# Mutations in a minibinder designed against ZapA

The target was the cell division protein ZapA from Aerococcaceae.

Target sequence: MSEKRRFNVTIAGRPYTIVGERSNEHMEAVVELVNTQLSQLSELAPQLSIMDHSILMAVNAVSDQLVKEARIMELEAELEQLKVASTSSKLNANIPYRK

Starting binder sequence: MTKKEKKLLAAAIVLAFASIDGSGPGSSPYRVIIPPWDEDEKEPAEIEMNYEEARAVLDEYLRENA

A model of the two together, with the target as the first chain:
């Protein structure tokens, strides 16, 4: 049911065609971020090749995705705990003072 | 540009656009069309891979260059 989209993009001055199922908005946002990151890498580490800059960017993107996915799972679990607590008629008896 | 280098470049591009939260027996593949790179190249390269395949390509590269 997913629709394939053909997207012509320029990355670090070279034209690519990418066919996939993501939205135009997603593809455009990624291209802008990628070009910004590659430009920053070129300034910070000009001794590295374009391929090395691309690989470093890819590694960072994967690492960031995994960190954020783990954080999302933590937040979803916390939300579920709060939903369970809010559907209970129990008094909140966990206020410490004398006990 | 060697065939191996083009495969690695395609993997980097796929990893930038894809995520691992796809459905089924793996994520949907992307097709990356790389223009002729050097003046002696006449044809674009078409490389198709999904997220998992791109991760494997990147992992092999990193292991070889560690």
């Amino acid at each position: 049911m997913s629709e394939k989209r053909r997207f012509n993009v320029t990355i670090a001055g070279r034209p690519y065609t990418i066919v996939g199922e993501r939205s135009n908005e997603h593809m455009e946002a990624v291209v802008e971020l990628v070009n910004t990151q590659l430009s920053q890498l070129s300034e910070l580490a000009p001794q590295l090749s374009i391929m090395d800059h691309s690989i470093l960017m890819a590694v960072n993107a994967v690492s960031d995705q995994l960190v954020k996915e783990a954080r999302i799972m933590e937040l979803e679990a916390e939300l579920e705990q709060l939903k369970v607590a809010s559907t209970s008629s129990k008094l909140n008896a966990n206020i410490p003072y004398r006990k | 540009m060697t065939k191996k280098e083009k495969k690695l470049l395609a993997a980097a591009i796929v990893l930038a656009f894809a995520s691992i939260d796809g459905s089924g027996p793996g994520s949907s593949p992307y097709r990356v069309i790389i223009p002729p790179w050097d003046e002696d190249e006449k044809e674009p390269a078409e490389i198709e891979m999904n997220y998992e395949e791109a991760r494997a390509v990147l992992d092999e590269y990193l292991r070889e260059n560690a």

All structures and binding effects described here were computed, and none was measured.

## The binder's first strand and its surroundings

The first candidate, I to F at position 33, was predicted to improve binding. Both residues, in the binder's first strand, formed a backbone hydrogen bond with target T17 and lay against its side chain. The broader aromatic ring may have covered this strand surface better, although the unchanged contacts did not establish a cause. The candidate became the incumbent.

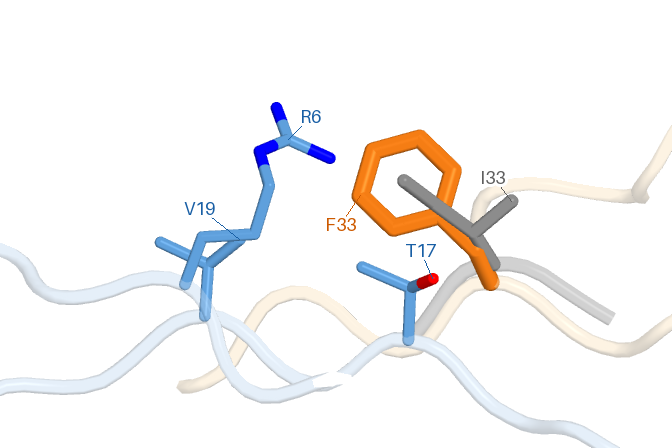
I to F at binder position 33 near target R6, T17 and V19, with the old side chain gray, the new one orange and target residues blue. Throughout, dashed lines are the polar contacts of just the one model drawn; the text goes by what most predictions agree on, which may be fewer bonds.

The variant combining E to K at position 5, D to H at position 21, R to K at position 31 and I to K at position 34 was expected to bind far less strongly. It could not be placed reliably on the target. In the incumbent, binder E5 had grazed target M51, binder D21 had formed a salt bridge with target R22, binder R31 had paired its backbone with target V19, and binder I34 had rested on target Y16. Losing the salt bridge or placing a charge against an aromatic ring could have been costly, but no mutation was isolated. The set was discarded.

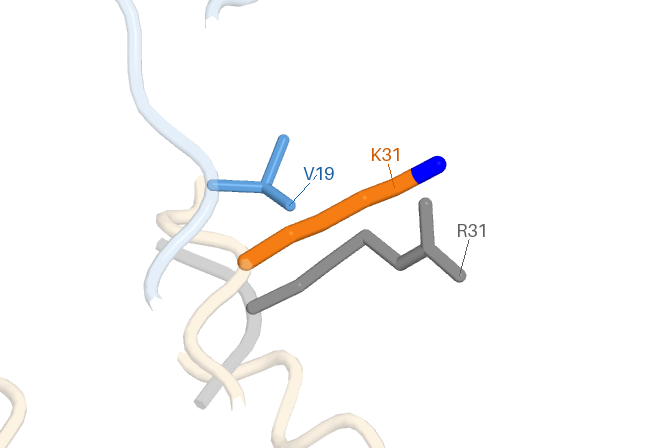
R to K at binder position 31 near target V19, with the variant laid onto the earlier design's pose.

For I to A at position 20, predicted binding improved relative to the incumbent. The isoleucine, at the end of the binder's first helix, had pressed against target H26, whereas alanine only brushed target H26 and V30. Neighboring binder S19 gained contact with target A61, suggesting that removing bulk let the helix end settle closer. The mutation was kept.

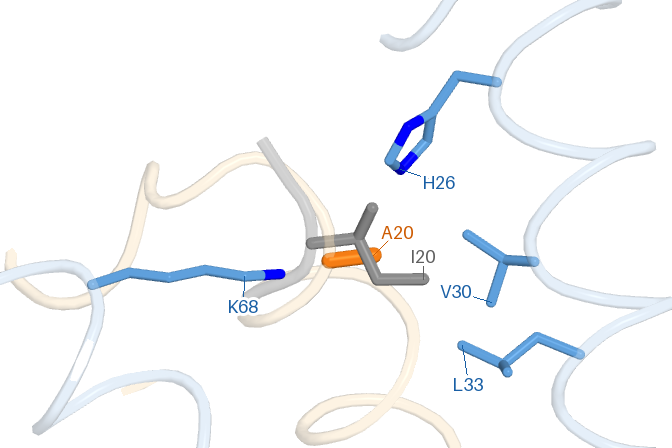
I to A at binder position 20, with target H26, V30, L33 and K68.

Changing W to Y at position 37 brought a predicted loss of binding. The tryptophan, in the loop after the binder's first strand, had lain against target R14 and Y16. Tyrosine kept R14, reached target I50 and hydrogen-bonded to Y16, while binder P36 gained a backbone hydrogen bond to R14. These polar additions apparently did not repay the loss of the larger ring's packing, and tryptophan stayed.

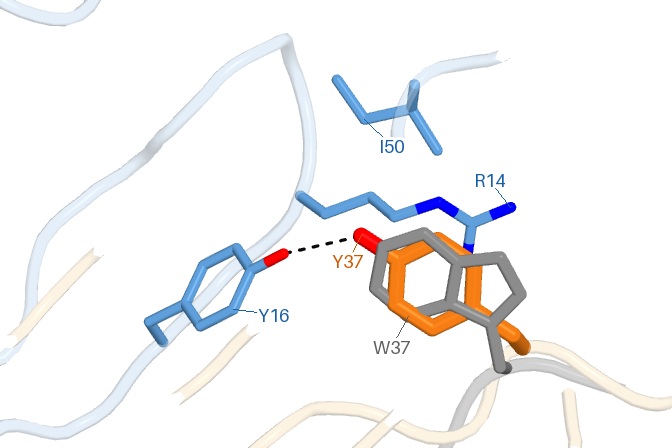
W to Y at binder position 37, with target R14, Y16 and I50.

## The helical face and strand position 30

The variant with A to M at position 12 was predicted to bind much less strongly. In the binder's first helix, alanine had sat against target S54, and methionine extended to target I55 and A58 as well. However, binder L8, Y30 and I34 lost their contacts with target M51, M27 and Y16, respectively. A long side chain in this close approach probably wedged the surfaces apart, and the mutation was rejected.

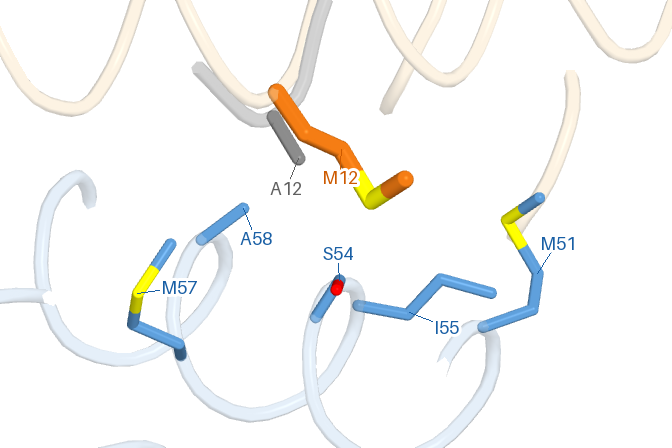
A to M at binder position 12, with target M51, S54, I55, M57 and A58.

With Y to L at position 61, computed binding deteriorated sharply. Tyrosine had reached target I55 from the binder's second helix, but leucine found no stable partner. Binder S19 also lost contact with target Q65, and binder Y30 with target M27. Leucine was probably too short to span the gap, and the incumbent stood.

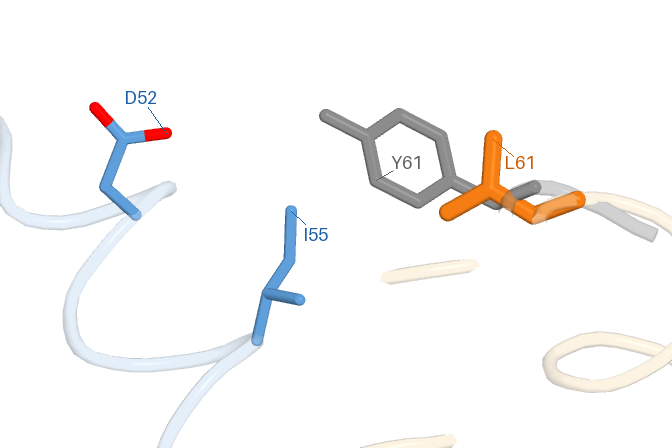
Y to L at binder position 61, with target D52 and I55.

Replacing Y with F at position 30 yielded a predicted improvement in binding. Both rings, in the binder's first strand, met target G20, R22 and M27. Phenylalanine also reached target I18, although binder S19 lost contact with target Q65. Without the hydroxyl, which is costly to bury unpaired, the ring may have sat better among the nonpolar groups. This candidate became the incumbent.

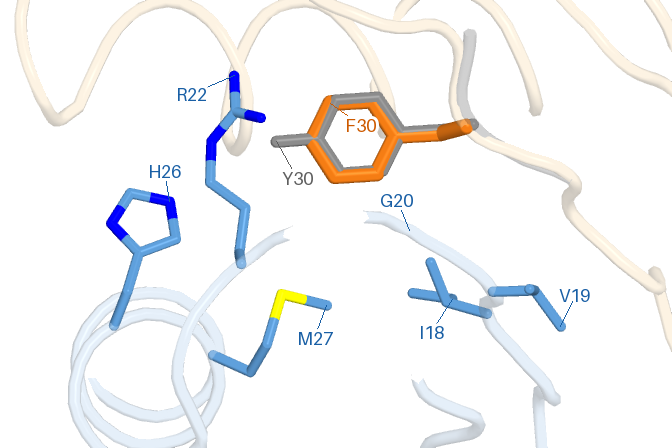
Y to F at binder position 30, with target I18, V19, G20, R22, H26 and M27.

The variant with L to I at position 9 was expected to bind about as strongly as the incumbent. From the binder's first helix, isoleucine retained leucine's contact with target Y16 and added target M51. Binder A12 gained target A58, and binder I13 gained target I11 and I18, but binder L8 and F30 lost target M51 and M27, respectively. The isomers seemed to redistribute packing without net benefit, and leucine remained.

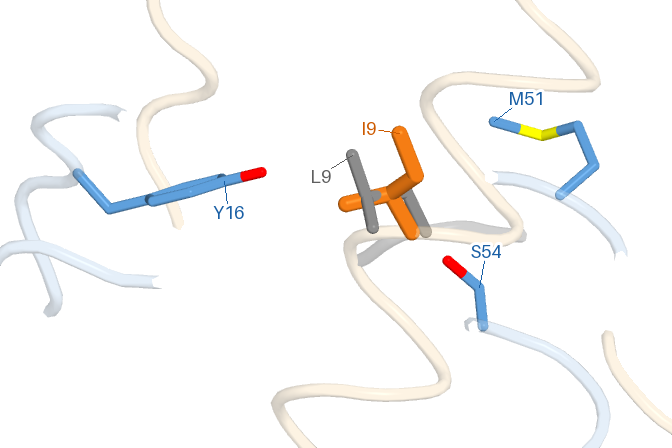
L to I at binder position 9, with target Y16, M51 and S54.

For L to A at position 15, modelled binding fell steeply. Leucine had projected from the binder's first helix onto target V62, while alanine merely skimmed target A58, A61 and V62. Binder L9 and D21 gained contacts, but binder F30, W37 and L58 lost target M27, Y16 and V59, respectively. A methyl group probably left this hydrophobic patch underfilled, and the mutation was dropped.

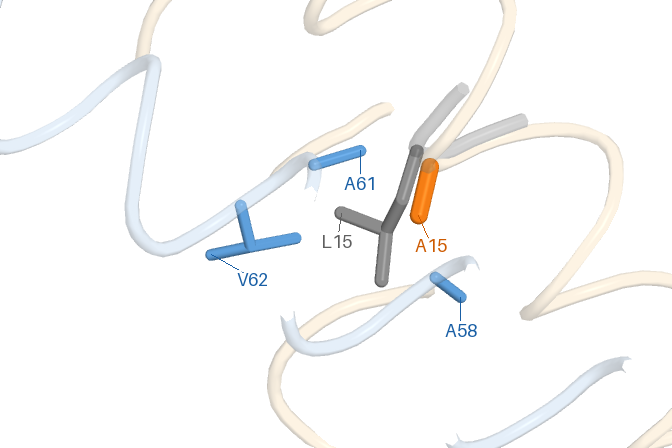
L to A at binder position 15, with target A58, A61 and V62.

Exchanging L for Y at position 8 produced essentially no change in predicted binding. Leucine, early in the binder's first helix, had touched target M51 and I55, and tyrosine kept only M51. Binder A16 gained target M57 as binder W37 lost target Y16. The site appeared to have room for a ring without rewarding it, so the incumbent was retained.

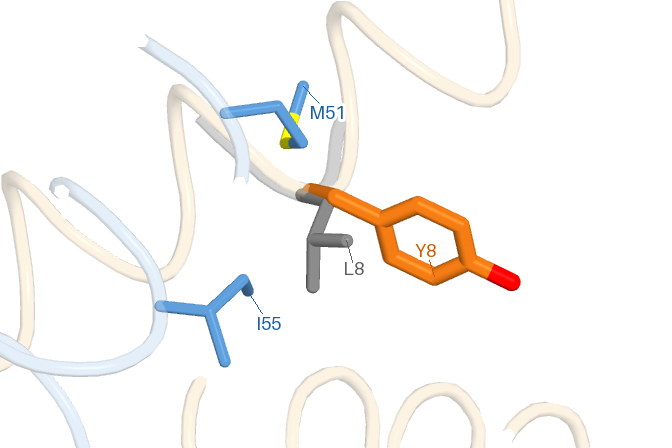
L to Y at binder position 8, with target M51 and I55.

The variant with S to Q at position 19 was predicted to bind far more weakly. Serine, near the end of the binder's first helix, had nestled against target A61 and made a backbone hydrogen bond to target K68. Glutamine instead made a backbone hydrogen bond to target R22. Binder D21 lost its salt bridge with R22 and its contact with target H26, and binder S23 lost its hydrogen bond to R22. Despite new packing by binder I13, F17 and W37, the longer side chain seemed to displace this polar network. Serine was kept.

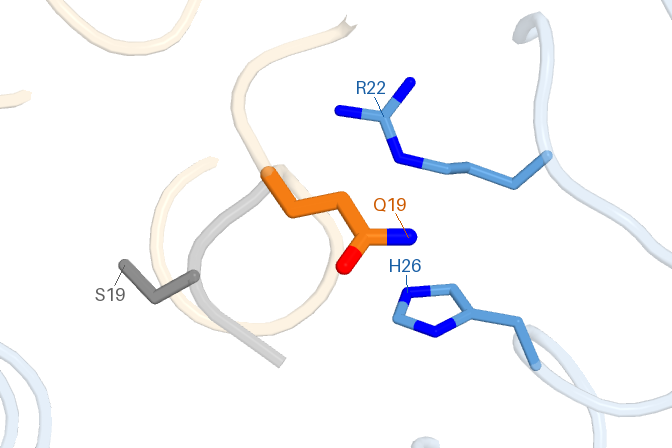
S to Q at binder position 19 near target R22 and H26, with the old binder laid onto the new pose.

## The loop at position 35 and the hydrophobic contacts

With P to I at position 35, predicted binding deteriorated greatly. No credible bound arrangement emerged. Proline had lain against target P15 and Y16 just beyond the binder's first strand. Its ring restricts the backbone and may have held the loop in a shape that isoleucine could not maintain. The mutation was not adopted.

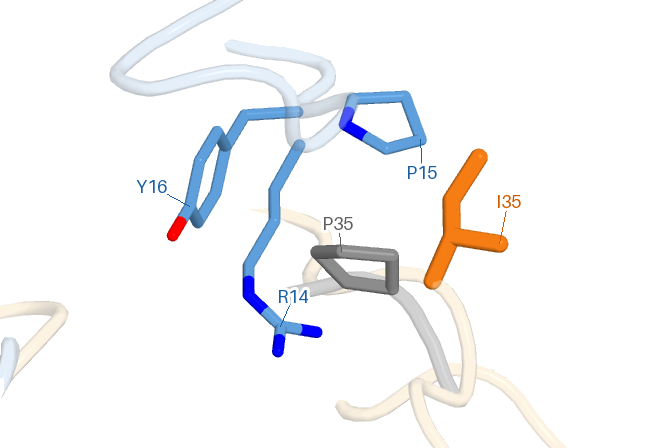
P to I at binder position 35, with target R14, P15 and Y16.

Introducing L to I at position 9, F to M at position 17, F to Y at position 33 and Y to R at position 61 together gave a predicted gain in binding. Binder I9 again added target M51 to Y16. In the same helix, binder M17 kept the backbone hydrogen bond to target H26 and the packing with target M27 and V30, but gave up target I18 and V31. Binder Y33 preserved the pairing with target T17. Binder R61 still reached target I55, plausibly through the long aliphatic part of its side chain. Elsewhere, binder A12 and L15 gained target A58, binder I13 gained target I11, and binder F30 lost target M27. The mutation at position 9 had been neutral alone and the others were not isolated, so none could be credited individually. All four passed into the new incumbent.

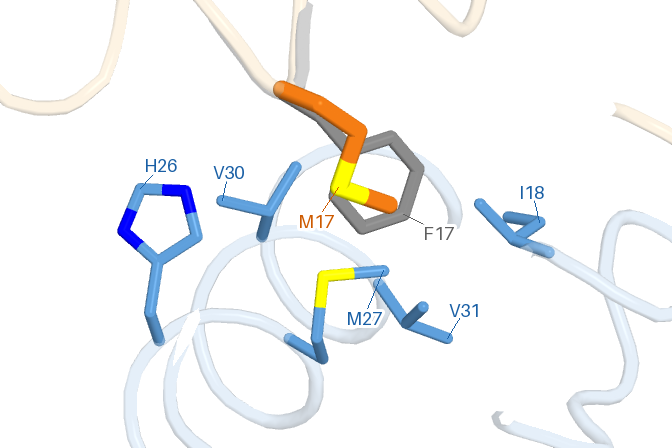
F to M at binder position 17, with target I18, H26, M27, V30 and V31.

## The second helix and neighboring elements

The variant with Y to N at position 51 was expected to bind less strongly. Tyrosine, in the binder's second helix, had lain against target Q65, and asparagine hydrogen-bonded to it instead. Binder L15, S19 and D21 gained contacts with target Q65, D64 and R22, respectively. However, hydrogen bonds were lost from binder S19 to target A61, from binder A20 to target K68, and from binder G22 to target Q65. The ring may have supported that arrangement, and tyrosine was retained.

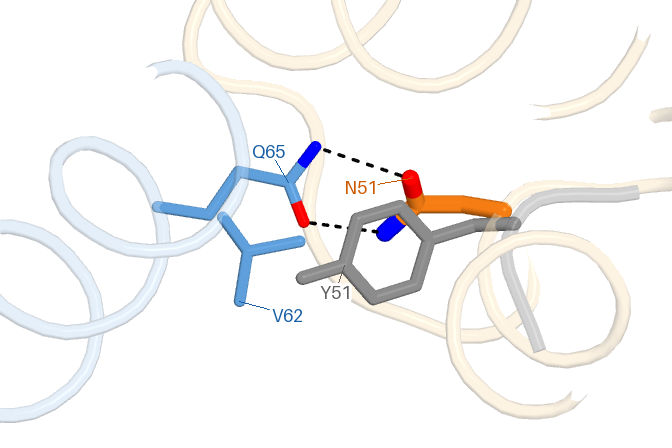
Y to N at binder position 51, with target V62 and Q65.

For the combination of L to Y at position 15, R to K at position 31, P to S at position 35 and R to M at position 61, computed binding deteriorated severely. The complex could not be modelled with confidence. In the incumbent, binder L15 had covered target A58 and V62, binder R31 had paired with target V19 near the like charge of target K4, binder P35 had met target P15 and Y16, and binder R61 had reached target I55. Positions 15 and 35 had already appeared sensitive, but the cause could not be assigned. The set was rejected.

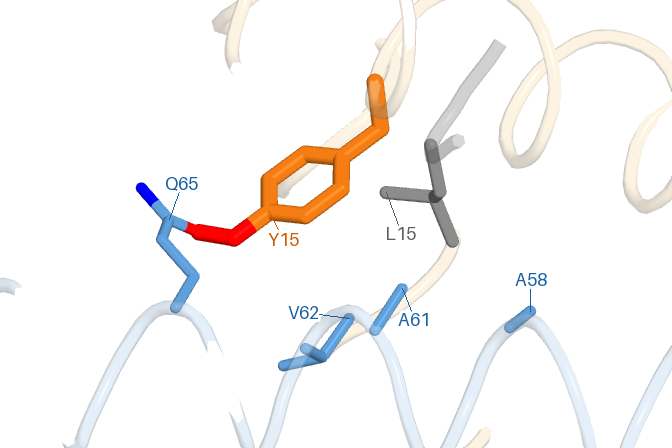
L to Y at binder position 15, with target A58, A61, V62 and Q65.

Changing Y to L at position 51 led to a large predicted loss of binding. Unlike tyrosine, leucine made no lasting contact with target Q65. Binder A12 lost target A58, and binder S19 lost both Q65 and its hydrogen bond to the backbone of target A61. Leucine offered neither the ring's reach nor asparagine's hydrogen bonding, which may explain its larger penalty. The incumbent stood.

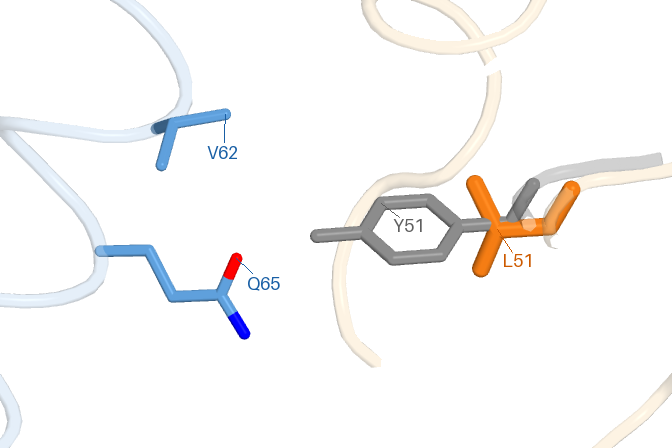
Y to L at binder position 51, with target V62 and Q65.

The variant with I to L at position 34 was predicted to bind more weakly. Both residues touched target Y16, so the contacts did not explain the difference. Isoleucine's β-branching generally suits strands and may have steadied the binder's first strand. It was kept.

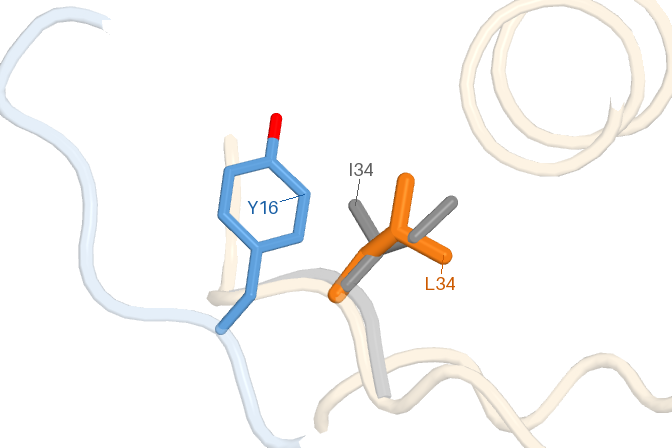
I to L at binder position 34, with target Y16.

For E to Y at position 48, predicted binding remained about the same. Either residue, in the binder's second strand, only grazed target K4. Binder R31 no longer lay close to that like charge, with no evident benefit. The position appeared peripheral, and glutamate remained.

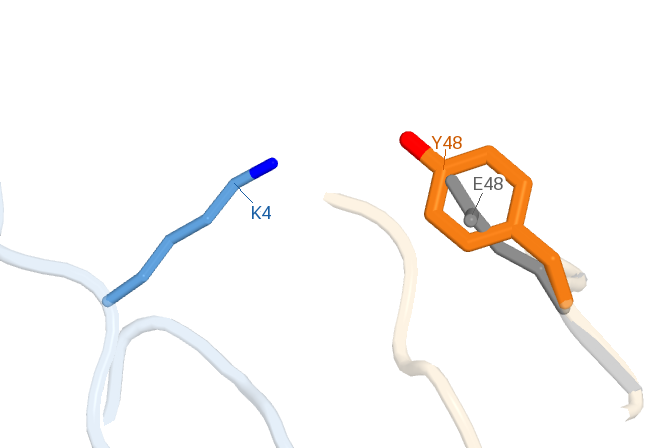
E to Y at binder position 48, with target K4.

## What the predictions favored

The best design was the candidate that combined mutations at positions 9, 17, 33 and 61. Relative to the start, it carried I9, M17, A20, F30, Y33 and R61. It was predicted to bind far better, and its interface was modelled with confidence.

Final binder sequence: MTKKEKKLIAAAIVLAMASADGSGPGSSPFRVYIPPWDEDEKEPAEIEMNYEEARAVLDERLRENA

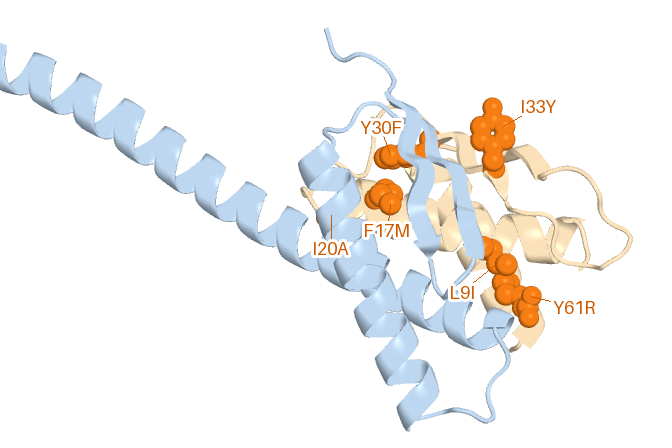
The final complex, with the target pale blue, the binder pale orange and side chains that differ from the start as orange spheres.

Along the target's strand from P15 to G20, the predictions favored backbone pairing through binder positions 31 and 33, backed by nonpolar side chains. The preferred binder residues were phenylalanine at 30, an aromatic at 33, isoleucine at 34, proline at 35 and tryptophan at 37, the last three gathered around target Y16.

Against the target's helix from M51 to K68, the predictions favored matching side-chain size to the space available. This meant small binder residues at 12, 19 and 20, leucine at 15, tyrosine at 51 beside target Q65, and a side chain at 61 long enough to reach target I55. Binder positions 8, 9 and 48 tolerated the alternatives tried.

The predictions disfavored adding bulk at binder positions 12 or 19, shortening the side chains at 15, 37, 51 or 61, and replacing the proline at 35. New hydrogen bonds or extra local contacts were not enough when existing packing, or the polar network around target R22, Q65 and K68, was disturbed.